Recognition of a PIN domain-containing protein by a nanobody

The target was a PIN domain-containing protein from Bacteroidota. Its site spanned several helices and their adjoining loops, with a hydrophobic patch bordered by small polar and acidic residues.

Target sequence: MGKSYLIDTNVFTKYIQGELSEKGDELLDNIFNTFSCKISVITRIELLSWNTNPTTLSLIEEFINISEEFGLTEDVIGKTSEIRRNLKVRLPDAVIAATAFVNDLILISDNDSDFGKIPSLRYINPTKLK

Starting nanobody: EVQLVESGGGVVQPGGSLRLSCAASGFNFSMSVMSWVRQAPGKGPEWVSSIAGPQDTTLYADSVKGRFTISRDNSKNTLYLQMNSLRPEDTALYYCARDGPSLDPGDPGGRYRHSSQGTLVTVSS

Here is the predicted structure of the unmutated complex.
Amino acid sequence: MGKSYLIDTNVFTKYIQGELSEKGDELLDNIFNTFSCKISVITRIELLSWNTNPTTLSLIEEFINISEEFGLTEDVIGKTSEIRRNLKVRLPDAVIAATAFVNDLILISDNDSDFGKIPSLRYINPTKLK
Amino acid sequence: EVQLVESGGGVVQPGGSLRLSCAASGFNFSMSVMSWVRQAPGKGPEWVSSIAGPQDTTLYADSVKGRFTISRDNSKNTLYLQMNSLRPEDTALYYCARDGPSLDPGDPGGRYRHSSQGTLVTVSS
Repeated sequence: MGKSYLIDTNVFTKYIQGELSEKGDELLDNIFNTFSCKISVITRIELLSWNTNPTTLSLIEEFINISEEFGLTEDVIGKTSEIRRNLKVRLPDAVIAATAFVNDLILISDNDSDFGKIPSLRYINPTKLK
Repeated sequence: EVQLVESGGGVVQPGGSLRLSCAASGFNFSMSVMSWVRQAPGKGPEWVSSIAGPQDTTLYADSVKGRFTISRDNSKNTLYLQMNSLRPEDTALYYCARDGPSLDPGDPGGRYRHSSQGTLVTVSS
């Protein structure tokens, strides 16, 4: 599959908690099995900020390790600023959306209220896949 | 379709050993927290041990530390529990589970997304 996916923090945590739909689980399993997982540096920060048990921390570390990470390039910064001028989106979410835009990625997130209102953003909510 | 099938139960004398196996399919085994759980007659489920992550990070209930060893082979999607120095109080139905762990740091176990039917371990003279 030639598609690349940007996965946010909540999707990963829901995946390990069993809170995605069956089709959402299948999507994530395929992404992990094909090593096509990408994250924003924002996502790494959020995941590393969780204080949780050792086995969950071990899964978080594995997820980060297998993922390609995208940082704050000039293109991402510019697009983040544009999104923030035009929409009320929190800064971390704007960075994530901008990262998906400039790198031609499909955003995987459960935050319909913020990401659903961003025009032309390719976006999948794996809690609602059927 | 998720499947978890365990084996290796039986009758053993106190001080003896058993090795349980659990074959898994239908989900990403290596990206899951896998757990062993036991249920003694007339009691509720008791978490025994968990394993996760690329370095096979393990956790054990205090009642089994030093006697039981959890391990897995991700290439075979198989979970193991080596039980040594068995005691009569270890008698229980043992099952494996795909754990849905709590992200709360005070809660080492979670909800079991999928579990096997169980294999009986009886420790008696």

Residues are numbered sequentially along each chain, without an antibody numbering scheme. All structures and outcomes were computed predictions, and none was measured.

In the starting model, the nanobody's first binding loop placed M31 against target F32, E62 and I66. Its second loop lay along the target helix bearing T55, S58 and L59, while its long third loop reached target Q17, T52 and N53. Each trial altered the working design, the best found up to that point, and was ranked against it.

1. The change G100->A ranked far better and was carried forward. Glycine had only grazed target I16 and Q17, whereas alanine rested against Q17. Nanobody P101 gained contact with target I16, and nanobody P54 with target E61, although the third loop lost backbone hydrogen bonds to target T52 and N53. The methyl group probably filled a small gap, and it may also have restrained a flexible backbone.

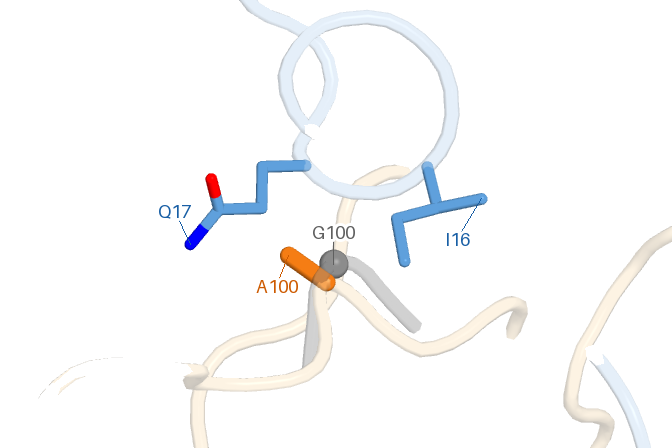
G100->A near target I16 and Q17, with the old residue in gray, the new in orange and the target residues in blue. Throughout, dashed lines are the polar contacts of just the one model drawn; the text follows the consensus of the predictions, so the two can differ.

2. With P101->H, the design ranked far worse. Proline had touched target I16 and T56 and made a backbone hydrogen bond to Q17. Histidine exchanged these for hydrogen bonds to target N53 and T55, and nanobody M31 lost contact with target L59. The new polar contacts apparently could not make up for leaving I16 and Q17.

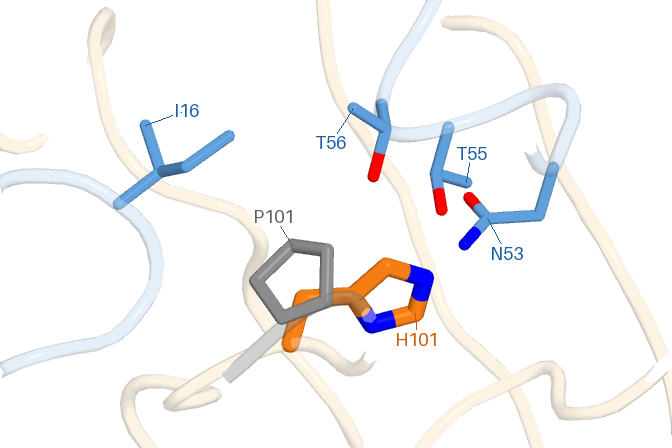
P101->H beside target I16, N53, T55 and T56.

3. The combination G53->A / T57->Q / A100->G ranked far worse. The nanobody could not be placed reliably on the target, so its new contacts were unknown. The trial reversed the favorable change at position 100, replaced a threonine hydrogen-bonded to target S58, and added bulk near target L59 and E62. The reversal was a likely contributor, but its share could not be separated.

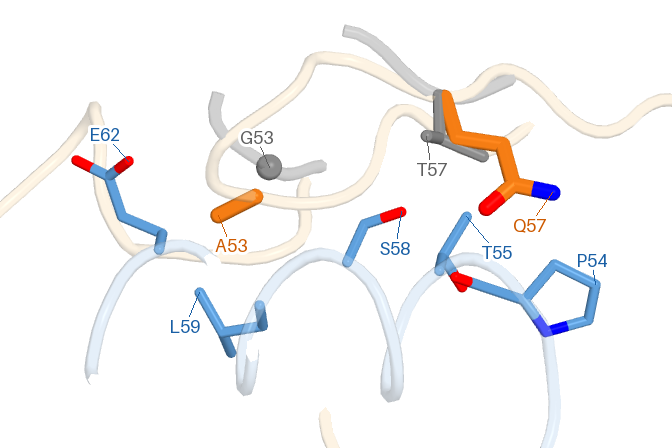
T57->Q / G53->A laid onto the earlier design's pose, near target P54, T55, S58, L59 and E62.

4. A52->N, in the second loop, ranked far worse. Alanine had sat against target T55, and asparagine instead hydrogen-bonded to that residue's backbone. Some contacts appeared elsewhere, but nanobody M31 lost target L59 and F63, and nanobody P54 lost target E61. A larger, polar group so close to the helix may have shifted the nanobody at the expense of hydrophobic packing.

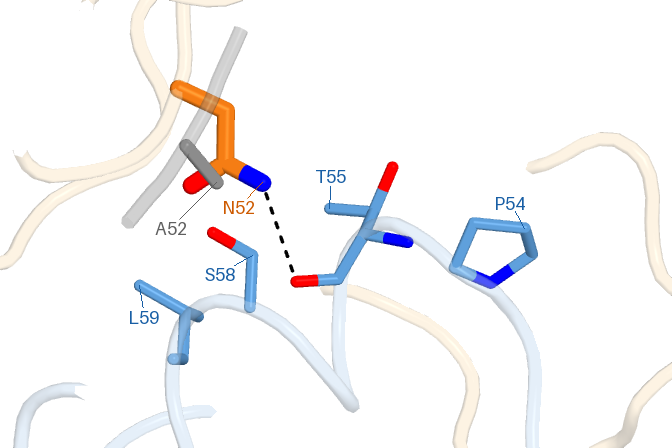
A52->N with target P54, T55, S58 and L59.

5. Together, N28->S / S30->L / P101->E ranked better and gave the next working design. S28 traded a hydrogen bond to target N33 for a backbone bond to D29 and contact with F32. L30 lay against target E62, which serine had hardly reached. E101 gave up proline's bond to target Q17 but stayed against I16, paired with it backbone to backbone, and hydrogen-bonded to T55 and T56. A carboxylate suits such threonines near the start of a helix, where hydrogen-bond donors are exposed, although no single change could be credited.

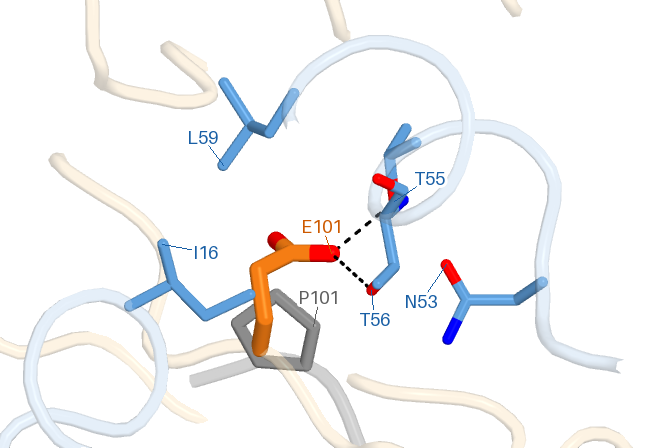
P101->E among target I16, N53, T55, T56 and L59.

6. On its own, T57->V ranked worse. Valine has nearly the shape of threonine, with a methyl in place of the hydroxyl. It still touched target S58 but could not hydrogen-bond to it. With no other contact altered, the result suggested that this serine benefited from a polar partner.

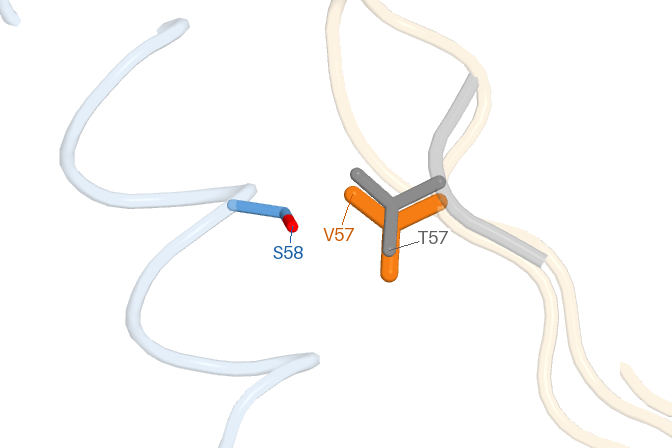
T57->V next to target S58.

7. A far worse ranking followed S28->L. Leucine kept the contact with target F32 but lost the backbone hydrogen bond to D29. Nearby, nanobody L30 came away from target E62, and M31 from target I66. The branched hydrophobic side chain seemed to unseat the first loop at a position that had accommodated both serine and asparagine.

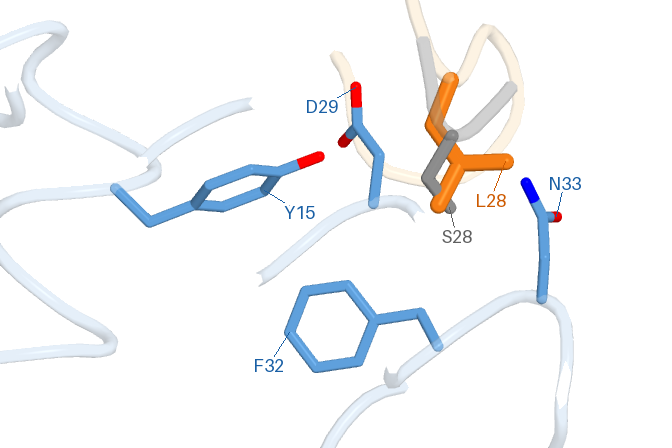
S28->L near target Y15, D29, F32 and N33.

8. The variant V33->I / A52->K / G53->T ranked far worse, and no dependable model of its complex emerged. Nanobody V33 had rested against target T55 and L59, while A52 and G53 skimmed the same helix. Every change enlarged a side chain facing that helix, so crowding was a plausible cause, though it could not be traced to one position.

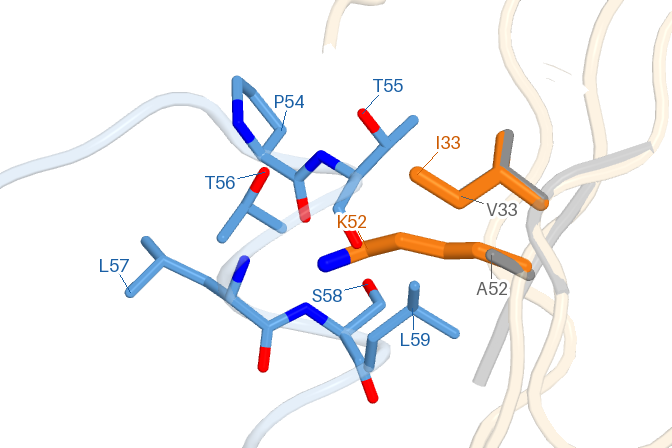
V33->I / A52->K laid onto the earlier design's pose, along target residues P54 to L59.

9. M31->L / V33->T / E101->A produced a design that ranked worse. Leucine kept most of methionine's partners but did not reach target F12. T33 made only marginal contact with target T55 and L59, and A101 retained the backbone bond to target I16 while losing the bonds to T55 and T56. New packing by nanobody A52 and T57 apparently did not compensate, and the trial left open which loss mattered.

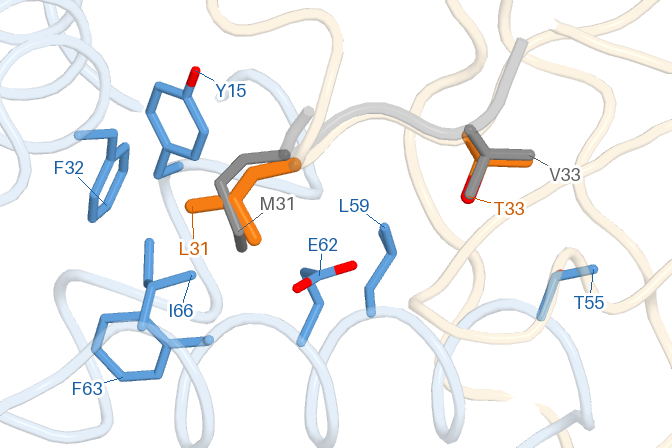
M31->L / V33->T with target residues including F32, T55, L59, F63 and I66.

10. S32->A left the ranking about the same and was not kept. Both serine and alanine merely brushed target L59, so the hydroxyl at this first-loop position appeared to add little to recognition.

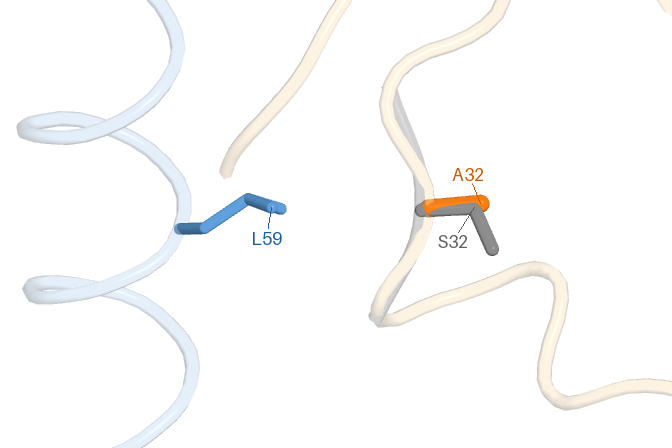
S32->A beside target L59.

11. With V33->T / Q55->G / T57->V, the nanobody ranked better, and all three changes entered the working design. T33 kept contact with target T55 but not L59, G55 had no stable partner, and V57 met target P54. Valine again gave up the hydrogen bond to target S58, but this time nanobody D56 supplied one. Glycine may have let the second loop bend to bring D56 into place, which would explain the contrast with trial 6. Q55->G was not tested alone, however.

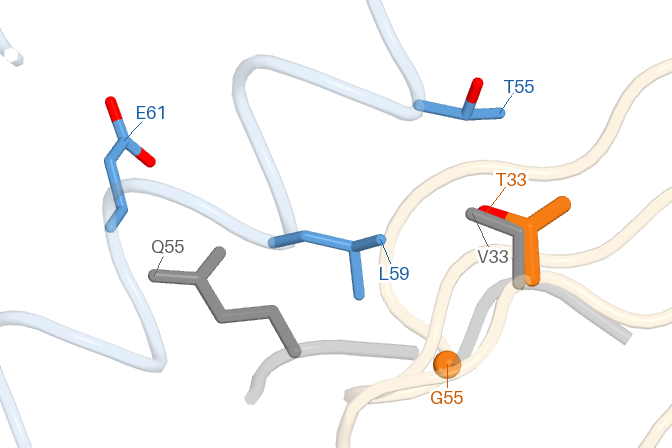
V33->T / Q55->G near target T55, L59 and E61.

12. The set M31->Y / P105->N / R113->T ranked far worse. Tyrosine kept methionine's partners and added target I66, while N105 touched target N51 and hydrogen-bonded to the backbone of T52. The conspicuous loss lay at position 113, where the short, neutral threonine reproduced neither arginine's salt bridge to target D25 nor its hydrogen bond to the backbone of Y15. That was a plausible explanation, though a cost from the bulky tyrosine or the loss of proline's rigidity could not be excluded.

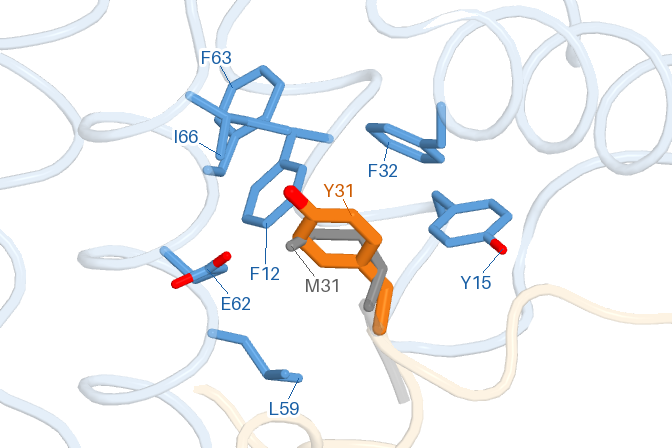
M31->Y among target residues including F12, F32, E62, F63 and I66.

13. After L30->F, the design ranked about the same, and leucine was retained. The ring kept contact with target E62 and I66 and extended to F32 and F35, while nanobody S28 gained a hydrogen bond to target N33. The contacts did not explain why this broader footprint brought no benefit.

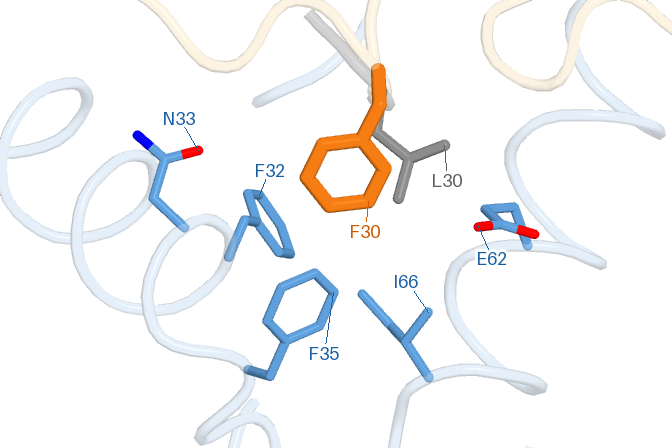
L30->F with target F32, N33, F35, E62 and I66.

14. M31->L / A100->V / E101->A ranked roughly level with the working design and was not adopted. L31 again missed target F12, and A101 lost the hydrogen bonds to target T55 and T56 while holding on to I16. V100 leaned against target Q17, which alanine by then only grazed. Either the losses cost little in this background or new packing offset them.

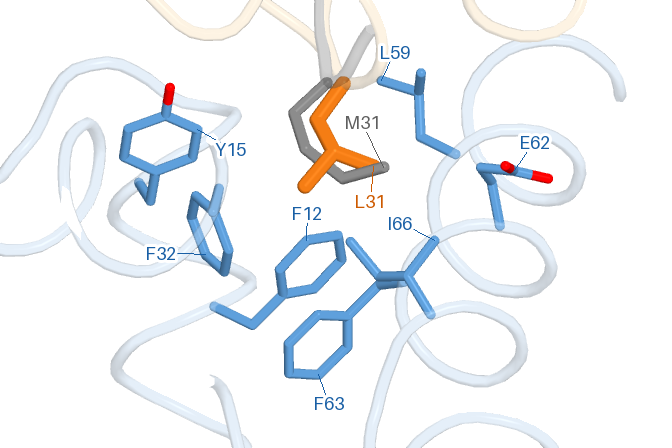
M31->L facing target residues including F12, F32, E62 and F63.

15. The nanobody ranked worse with L30->M / M31->L / L59->R. M30 kept target I66 and exchanged E62 for F35, and L31 lost target F12. Nanobody R59 found no lasting partner where leucine had lightly touched target T55. The third loop also lost hydrogen bonds to target T52 and T56. Looser first-loop packing or the unpaired charge might have been responsible.

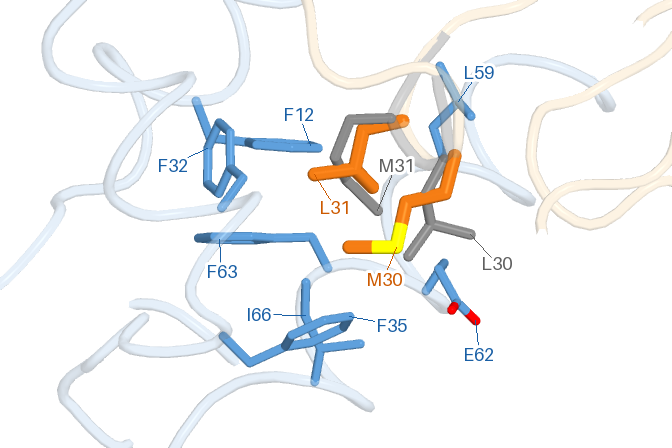
M31->L / L30->M near target residues including F12, F32, F35, E62 and I66.

16. P54->A made no clear difference to the ranking, so proline stayed. Its ring had lain against target S58 and E62, which alanine scarcely reached. This second-loop packing therefore seemed to contribute little.

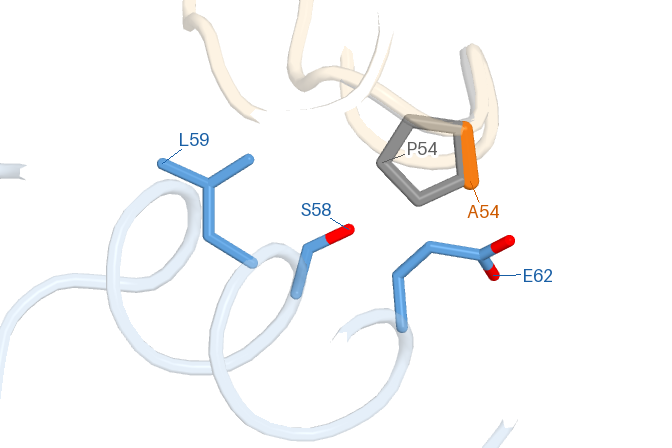
P54->A beside target S58, L59 and E62.

17. Made alone, E101->A ranked about the same and was not carried forward. Alanine lost the hydrogen bonds to target T55 and T56 and the contact with L59, but preserved both packing and backbone pairing with I16. Nanobody V57 and P105 picked up target T55 and N51, respectively. The carboxylate thus appeared dispensable here. Contact with target I16 may have mattered more, since proline, glutamate and alanine all made it and histidine did not.

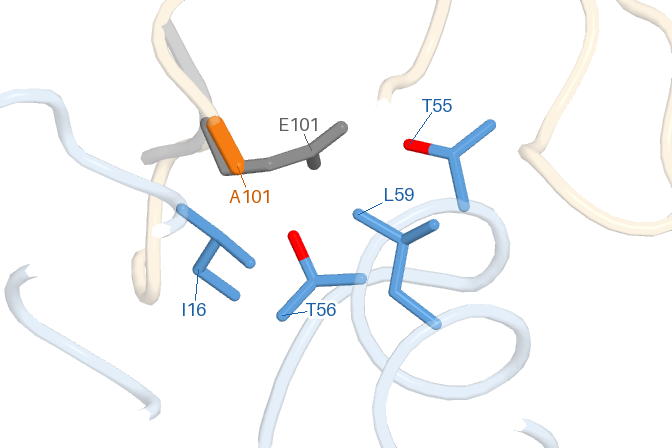
E101->A with target I16, T55, T56 and L59.

18. The ranking was essentially unchanged by L103->P, and leucine remained. Proline largely gave up leucine's contacts with target T13, Q17 and W50. It also lost the backbone hydrogen bond to target T52, consistent with its lack of an amide hydrogen. Nanobody S102 lost bonds to target T52 and T56, while R111 gained one to the backbone of target Q17. The contacts gave no clear reason why so much loss was tolerated.

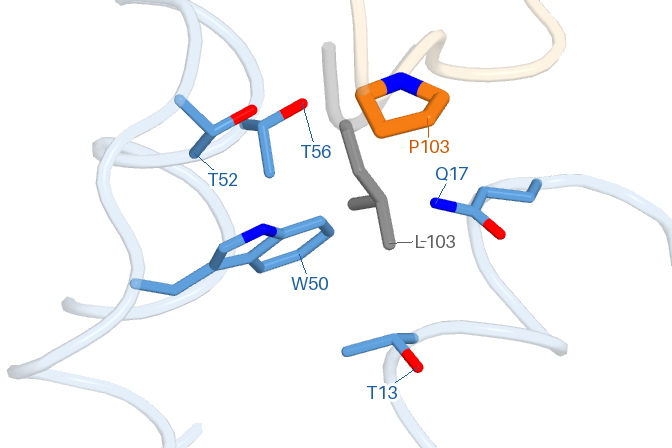
L103->P near target T13, Q17, W50, T52 and T56.

The best design overall came from trial 11 and carried N28->S / S30->L / V33->T / Q55->G / T57->V / G100->A / P101->E. It ranked far better than the start, and its interface was predicted with confidence.

Final nanobody: EVQLVESGGGVVQPGGSLRLSCAASGFSFLMSTMSWVRQAPGKGPEWVSSIAGPGDVTLYADSVKGRFTISRDNSKNTLYLQMNSLRPEDTALYYCARDAESLDPGDPGGRYRHSSQGTLVTVSS

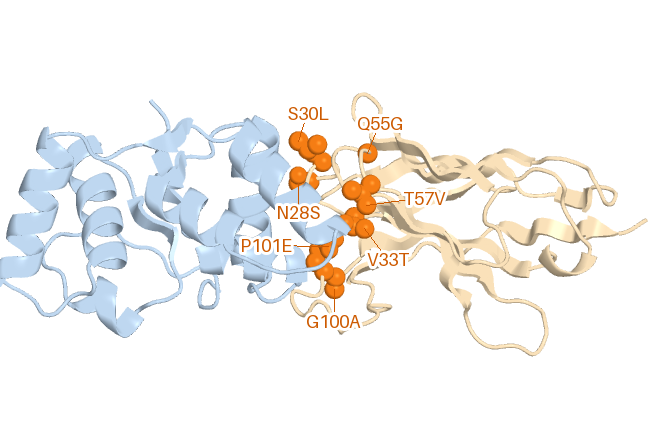
The whole final complex, with the target in pale blue, the nanobody in pale orange and the side chains that differ from the start as orange spheres.

The predictions favored a first loop that covered the target's hydrophobic patch. Nanobody M31 reached target F12, F32 and F63, leucine or phenylalanine at position 30 lay against target E62 and I66, and the small S28 held its backbone near target D29. Along the target helix bearing T55, the favored design had compact residues at nanobody positions 33, 52 and 53 and a hydrogen-bond partner for target S58, supplied by D56 once G55 and V57 were present.

In the third loop, alanine in place of glycine at position 100 gave the only gain traceable to a single change. Position 101 did best with residues that stayed against target I16, and the salt bridge from R113 to target D25 looked worth preserving, though it was never tested alone. Nanobody positions 32, 54 and 103 tolerated the substitutions tried. The predictions argued against leucine at 28, histidine at 101, larger polar side chains at 52, and any change that left target S58 without a polar partner.